Design review of an antibody Fv against a Lachnospiraceae HPr domain-containing protein

The target is an HPr domain-containing protein from Lachnospiraceae.

Target sequence: MKYTIILNSVEDAYSFVDKVEKYDCDVELISGRFHIDAKSLLGVLAMGIRKKMLMLVQDMPCEEIRSDLQRFIA

Starting Fv, numbered sequentially along each chain: VH: EVQLVESGGGLVQPGGSLRLSCVASGFTFSRHEMNWVRQAPGKGLEWLSYINKSGDKIYYADSVKGRFTISRDNAKNSMYLQMNSLRAEDTAVYYCVRARNYSKEYILLQTFLSWGQGTLVTVSS VL: DIVMTQSPLSLPVTPGEPASISCRSSQSVEILLMRLLDWYLQKPGQSPQLLIYLASRRASGVPDRFSGSGSGTDFTLKISRVEAEDVGVYYCMQSYSLPTFGQGTRLEIK

Predicted starting complex, target first:
């Protein structure tokens, strides 16, 4: 599962990571050559805000994650 | 519901050993870093030890380094604390703690999400 | 080790009144806009429970009368209106380095 996301603030980053952390699947963020674990708040903040990033989601067991993260999807 | 259940506490003489166990349920144990925290009677909280998800990164507080050994068995949803060379000052309630890590597999940058009910260790002649 | 100093250590409060607890760290506990300062409540006879993480975010199920603020070395937990169920010992904790706790603040109902 692939989604384009944007985090518009530090608070969005906190909320995004809090939501992703609930799921037992692997979630990655990609920006250029950088790949980080979307459950790492440090990594998400280091990648930066207000830019498009690719989110890769493990297909199972995380079917509900898209609706939870809908407001971040570009 | 998240549950952490400690066991193995009791009365032991100075110099003795005890092995504490913590059995987890209600979450995917293998995806969470774990800690031990203790509280001496009537006193505050003291962090003791950390273990990462796979069990290959381990840290100890100086007060227990060399005497205590943390381990985990992800197949059994269990964490352990082997306590050797016990002293009177080790008398405390010992808590199993599930952590969230903001840097993934780094000992620092943790929040302690869930605490067990604790198991009492009394070290007395 | 980072020393965490709480004040007051004892805080008697009439129900319905506000309460404020201070926590000071011996050095900054902030990295990349993350303030690694948490608050825990230990009610009588219970284990600690998370109240506030990252200085200002409420844990799940924590009433909005609890709020956290601060930065650098100075942090505050506020309870806008104290209720009887809020009795217990409040601890701040930093995890910027190896975790250390404040001494605790005992909140009591008068």
């Amino acid at each position: 599962m692939k989604y384009t996301i944007i985090l518009n603030s530090v608070e969005d980053a906190y909320s995004f990571v809090d939501k992703v952390e609930k799921y037992d699947c692997d979630v990655e963020l990609i920006s250029g050559r950088f790949h980080i674990d979307a459950k790492s708040l440090l990594g998400v903040l280091a990648m930066g805000i207000r830019k498009k990033m690719l989110m890769l989601v493990q297909d199972m067991p995380c079917e509900e994650i898209r609706s939870d993260l809908q407001r971040f999807i570009a | 519901e998240v549950q952490l259940v400690e066991s193995g506490g009791g009365l032991v003489q100075p110099g003795g050993s005890l092995r504490l166990s913590c059995v987890a349920s209600g979450f995917t144990f293998s995806r969470h870093e774990m800690n031990w925290v203790r509280q001496a009677p009537g006193k505050g909280l003291e962090w003791l030890s950390y273990i990462n998800k796979s069990g290959d990164k381990i840290y100890y507080a100086d007060s227990v380094k060399g005497r205590f050994t943390i381990s985990r068995d992800n197949a059994k949803n269990s964490m352990y604390l082997q306590m050797n060379s016990l002293r009177a000052e080790d008398t405390a309630v010992y808590y199993c703690v599930r952590a969230r890590n903001y840097s993934k597999e780094y000992i620092l940058l943790q929040t302690f999400l869930s605490w067990g009910q604790g198991t009492l260790v009394t070290v007395s002649s | 080790d980072i020393v965490m100093t709480q004040s007051p250590l004892s805080l008697p409060v009439t129900p319905g009144e506000p309460a404020s607890i201070s926590c000071r760290s011996s050095q900054s506990v902030e990295i990349l806009l993350m303030r690694l300062l948490d608050w825990y409540l230990q009610k009588p006879g219970q284990s600690p429970q998370l109240l506030i993480y990252l200085a200002s975010r409420r844990a799940s199920g924590v009433p909005d009368r609890f709020s956290g603020s601060g930065s650098g070395t100075d942090f505050t937990l506020k309870i806008s209106r104290v209720e009887a169920e809020d009795v217990g010992v409040y601890y701040c904790m930093q995890s910027y380095s190896l975790p250390t706790f404040g001494q605790g603040t005992r909140l009591e109902i008068k």

All structures and binding changes described here are computed predictions, not experimental observations.

The first candidate, heavy T28S + heavy R100G + light Y53W, is predicted to be strongly unfavorable for binding. In the starting design, heavy Thr28 in CDR-H1 hydrogen-bonds to target Asp24. Heavy Arg100 in CDR-H3 lies against target Asp18 and Glu21 and forms a salt bridge with Asp18, which also takes a hydrogen bond from light framework Tyr53. The variant has no reliable binding pose. Glycine removes the charge and tryptophan the hydroxyl, so Asp18 may lose two partners at once, though no change is tested alone here. The starting design remains the running best.

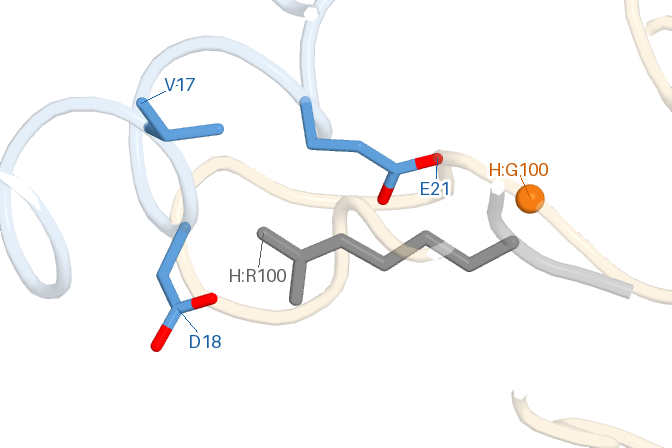
Heavy R100G laid onto the earlier design's pose near target Val17, Asp18 and Glu21, with the old side chain gray, the new one orange and target residues blue. Throughout, dashed lines are the polar contacts of just the one model drawn; the text counts only contacts that most of the models share.

Predicted affinity after heavy K104S + heavy I107P stands above that of the running best. In CDR-H3, Lys104 only grazes target Asp37 and Ser40, while Ile107 has no lasting contact, and neither replacement engages the target. Nearby, heavy Tyr106 takes over from heavy Leu109 against target Leu42, and heavy Arg31 loses a hydrogen bond to the backbone of target Asp24. The benefit may come from loop shape, which proline restricts, but the two changes cannot be separated. Both are carried forward.

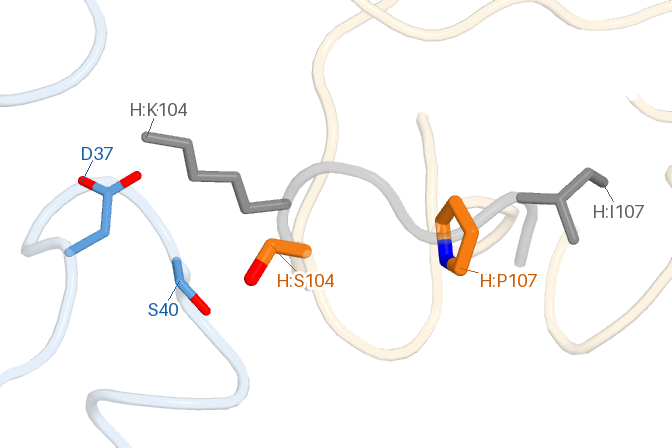
Heavy K104S + heavy I107P, shown with target Asp37 and Ser40.

The likely effect of heavy Y102G is that binding gets much weaker. The backbone of this CDR-H3 tyrosine hydrogen-bonds to target Ser40 and to the backbone of Leu41 and Leu42, while the residue also rests against Leu41. With glycine, the complex cannot be placed with confidence. Glycine could in principle make the same backbone bonds, so the loss probably reflects the missing ring, a more flexible loop, or both.

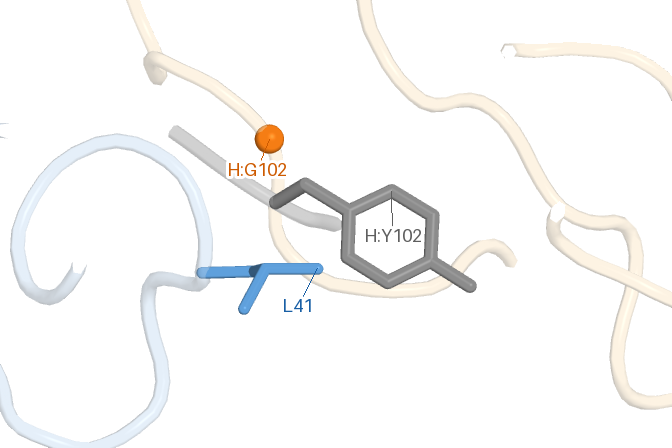
Heavy Y102G, shown with target Leu41.

The heavy R100N + heavy L109I + light R35K variant is predicted to lose a great deal of affinity, and it settles into no dependable pose. Heavy Leu109 only brushes target Leu42, and light Arg35 in CDR-L1 only brushes target Tyr14; both replacements are conservative. Heavy R100N is the likeliest cause, since asparagine is shorter than arginine and has no charge to pair with target Asp18.

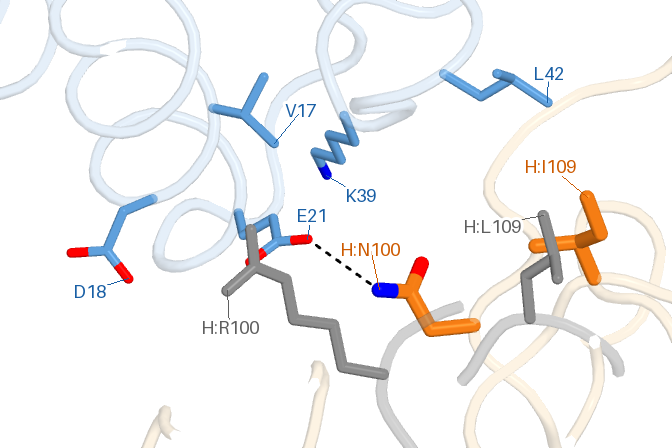
Heavy R100N + heavy L109I, shown with target Val17, Asp18, Glu21, Lys39 and Leu42.

The computed verdict on heavy H32F + light L33Q is reduced binding. Heavy position 32 in CDR-H1 makes only marginal contact with target Glu21 before and after. Light position 33 in CDR-L1 keeps its backbone hydrogen bond to target Tyr14. These contacts do not explain the decline, although a nonpolar ring beside a glutamate, or a polar amide near target Val10, could be a poor match.

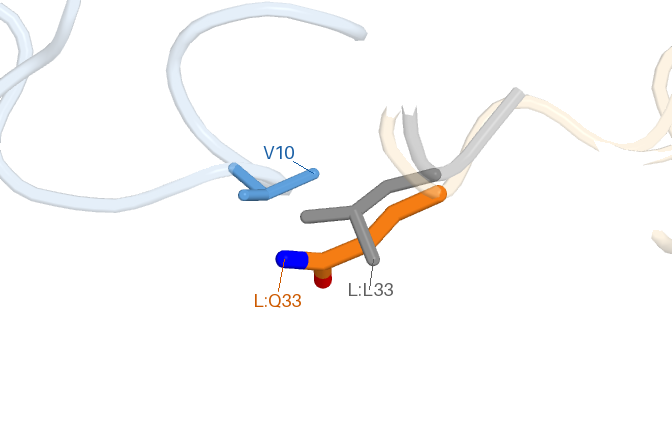
Light L33Q, shown with target Val10.

Introducing heavy R31Y into the binder keeps its predicted affinity about the same. Arg31 in CDR-H1 lies along the target loop at Asp24 and Cys25 and forms a salt bridge with Asp26, but also sits near the like charge of Lys39. Tyrosine contacts all three of Asp24, Cys25 and Asp26 and hydrogen-bonds to the last. Heavy His32 and the backbone of heavy Thr28 gain hydrogen bonds to target Asp24. These bonds and relief from repulsion plausibly offset the lost salt bridge. The running best keeps Arg31.

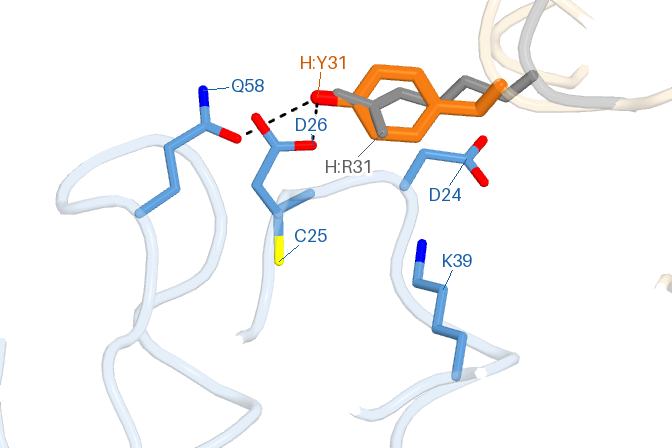
Heavy R31Y, shown with target Asp24, Cys25, Asp26 and Lys39.

Heavy H32K is predicted to be favorable for binding. Histidine hardly reaches target Glu21, whereas lysine forms a salt bridge with it. Its longer, positively charged side chain appears to suit this acidic helix face, beside the existing pairing of heavy Arg100 with target Asp18. Because the change is made alone, the gain belongs to it, and Lys32 joins the running best.

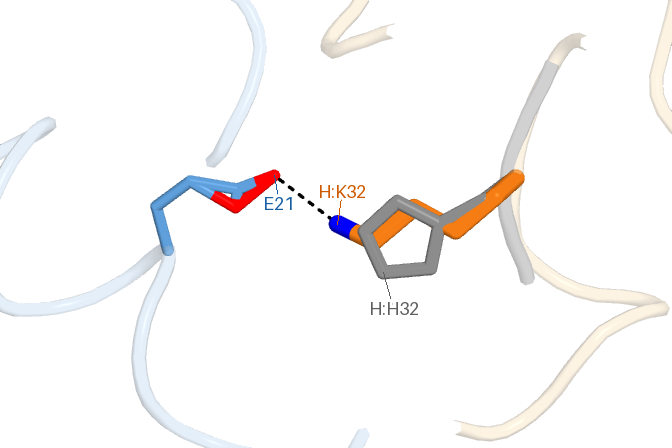
Heavy H32K, shown with target Glu21.

Modelled affinity after light L33F stands about level with that of the running best. Phenylalanine preserves the backbone hydrogen bond to target Tyr14 and adds a nonpolar contact with target Val10. The larger ring fits, but the extra contact brings no clear benefit by itself, so Leu33 stays.

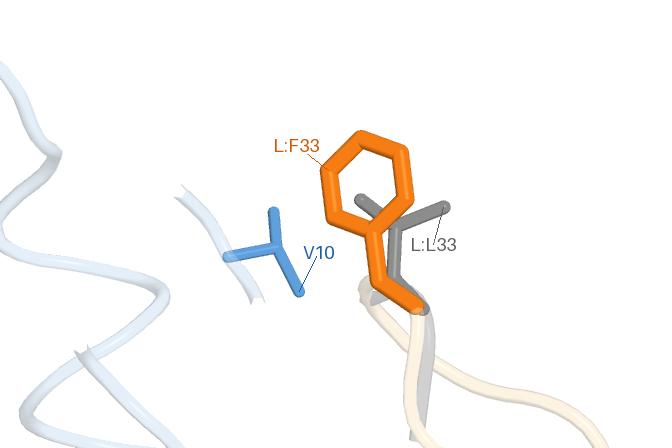
Light L33F, shown with target Val10.

The likely effect of light M34V + light Y53R is that binding gets neither stronger nor weaker. Met34 in CDR-L1 covers target Leu41, Leu42 and Leu45, while the shorter valine reaches only the first two. Arg53 replaces the tyrosine's hydrogen bond to target Asp18 with a salt bridge. Elsewhere, light Leu54 gains contact with target Tyr14 and heavy Thr28 with target Asp24, while light Leu33 loses its backbone bond to Tyr14. Gains and losses may cancel, or each change may matter little. Neither is adopted.

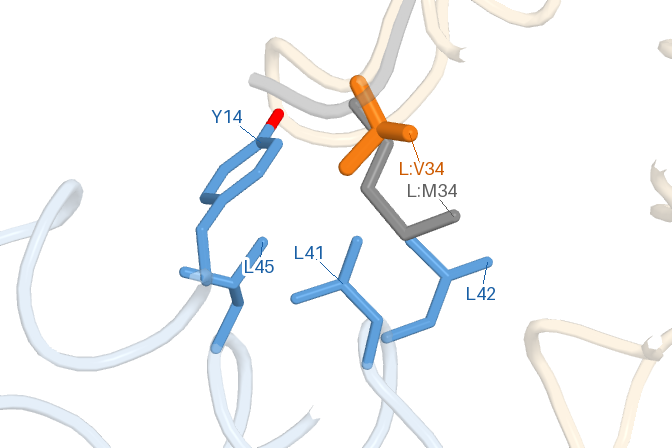
Light M34V, shown with target Tyr14, Leu41, Leu42 and Leu45.

The heavy K32L + heavy Y102D variant loses much of its computed affinity and yields no trustworthy pose. Leucine cannot keep the salt bridge to target Glu21, and aspartate puts a charge where the tyrosine lies against target Leu41. Earlier designs hold a pose without Lys32, whereas replacing Tyr102 with glycine is enough to lose it. Position 102 is therefore the stronger suspect.

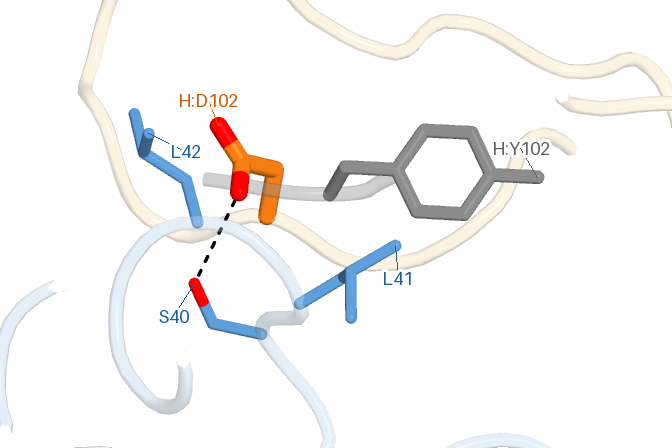
Heavy Y102D, shown with target Ser40, Leu41 and Leu42.

The predicted verdict on heavy L108F is reduced binding. Neither leucine nor phenylalanine at this CDR-H3 position makes a persistent contact with the target, so the contacts offer no explanation. The bulkier ring might disturb the loop or its fit against the rest of the Fv.

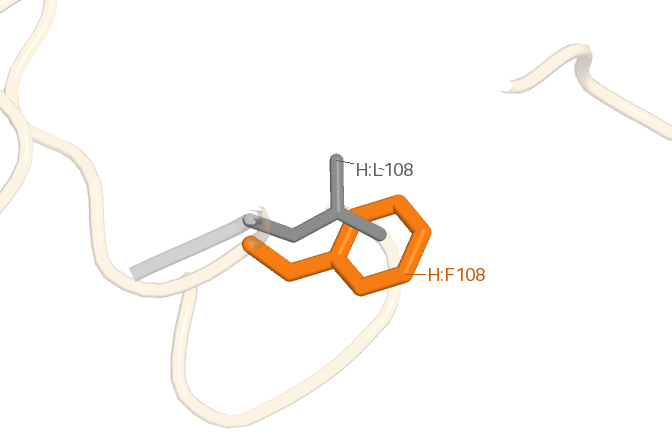
Heavy L108F, with no target residue close enough to be drawn.

Introducing heavy R100Y + light M34I into the binder sharply lowers its predicted affinity, leaving the pose unresolved. Tyrosine cannot reproduce the salt bridge from heavy Arg100 to target Asp18. Isoleucine remains hydrophobic, though its branched shape may fit target Leu41, Leu42 and Leu45 differently from methionine. Since the similar valine is tolerated there alongside light Y53R, suspicion falls mainly on the lost arginine.

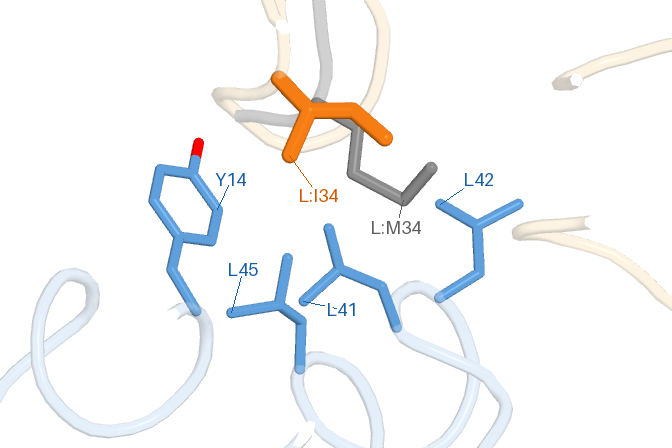
Light M34I, shown with target Tyr14, Leu41, Leu42 and Leu45.

Heavy E33D + light V29L + light L33F is computed to be favorable for binding. Heavy position 33 in CDR-H1 and light position 29 in CDR-L1 have no stable target contact before or after. Light Phe33 again meets target Val10 and keeps the backbone bond to Tyr14. Light Leu32 now also reaches target Leu45, and light Leu54 gains contact with target Tyr14. Light L33F alone is predicted to be neutral, so the improvement seems to need at least one of the other changes, perhaps to reposition the loops. All three enter the running best.

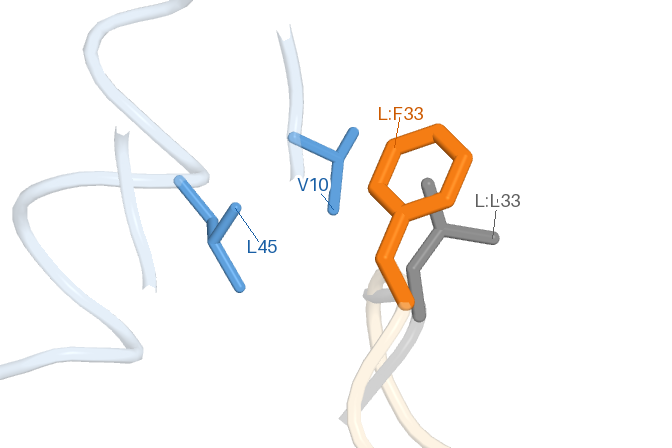
Light L33F, shown with target Val10 and Leu45.

Predicted affinity after heavy R100F stands far below that of the running best, and no convincing pose remains. Arg100 lies against target Asp18 and Glu21 and pairs with the charge of Asp18. Phenylalanine offers bulk but neither a charge nor a hydrogen-bond donor. This single change shows that replacing the arginine can be enough to undo the modelled complex, consistent with the glycine, asparagine and tyrosine candidates.

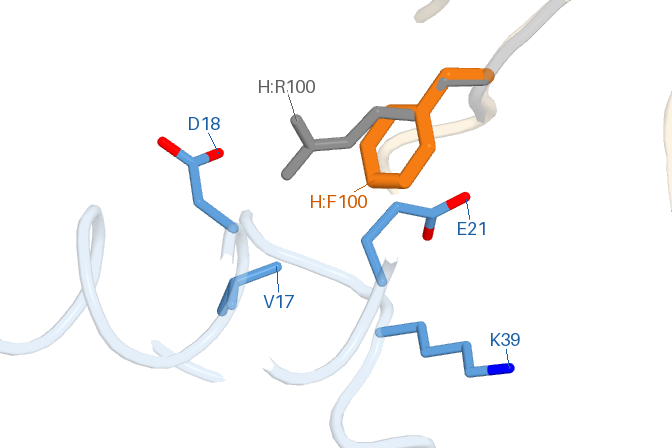
Heavy R100F laid onto the earlier design's pose near target Val17, Asp18, Glu21 and Lys39.

The likely effect of light I31T + light L54F is that binding gets much weaker. Ile31 in CDR-L1 rests against target Leu42, and Leu54 in CDR-L2 against target Tyr14. The variant's placement is too uncertain to assign new contacts. Threonine may weaken the hydrophobic contact and phenylalanine may crowd the tyrosine, but either or both could be responsible.

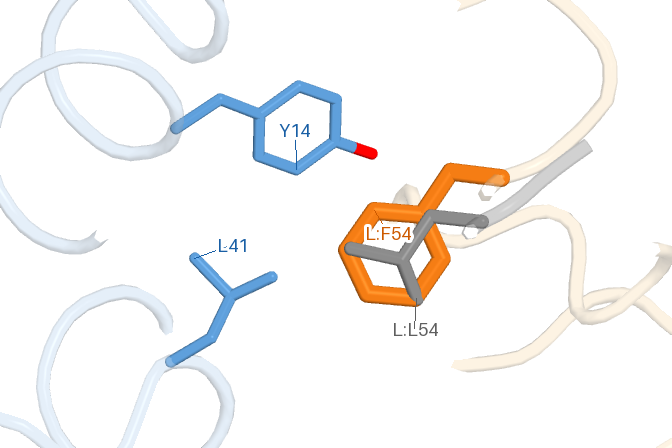
Light L54F, shown with target Tyr14 and Leu41.

The best design overall carries heavy H32K + heavy E33D + heavy K104S + heavy I107P + light V29L + light L33F. It is predicted to bind far better than the starting design, with moderate confidence in the modelled interface.

Final Fv: VH: EVQLVESGGGLVQPGGSLRLSCVASGFTFSRKDMNWVRQAPGKGLEWLSYINKSGDKIYYADSVKGRFTISRDNAKNSMYLQMNSLRAEDTAVYYCVRARNYSSEYPLLQTFLSWGQGTLVTVSS VL: DIVMTQSPLSLPVTPGEPASISCRSSQSLEILFMRLLDWYLQKPGQSPQLLIYLASRRASGVPDRFSGSGSGTDFTLKISRVEAEDVGVYYCMQSYSLPTFGQGTRLEIK

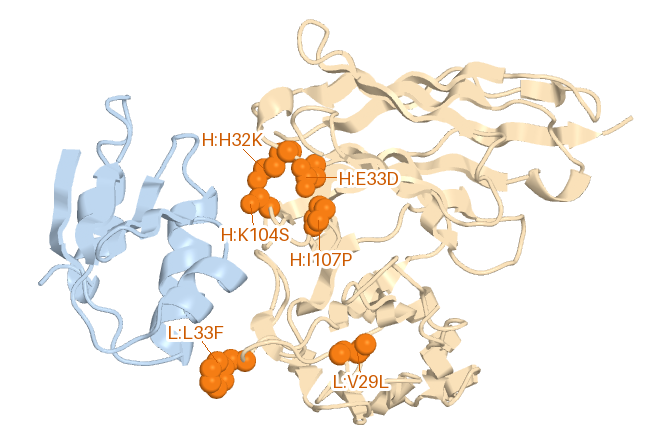
The whole final complex, with the target pale blue, the binder pale orange and side chains that differ from the start as orange spheres.

The predictions favor positive charge facing the target's acidic helix: heavy Arg100 at Asp18, heavy Lys32 at Glu21, and light Arg57 at Glu11 and Asp18, although Arg57 is never varied. Target Asp18 also takes a polar partner at light 53, where tyrosine serves and arginine is tolerated together with light M34V. At the target's Asp24 to Asp26 loop, heavy Thr28 supplies a hydrogen bond, and heavy 31 accepts arginine or tyrosine.

At target Leu41, Leu42, Leu45 and Ala46, the predictions favor nonpolar cover from light Ile31, Leu32 and Met34 and heavy Tyr106, with heavy Tyr102 providing both a ring and backbone hydrogen bonds. Target Tyr14 is met by light Leu54 and the backbone of light 33, where leucine or phenylalanine fits. The predictions argue against neutral residues at heavy 100, glycine or aspartate at heavy 102, and phenylalanine at heavy 108. They also disfavor the pairs light I31T + light L54F and heavy H32F + light L33Q. Loop positions with little or no target contact still deserve attention, since two of the three predicted gains involve them.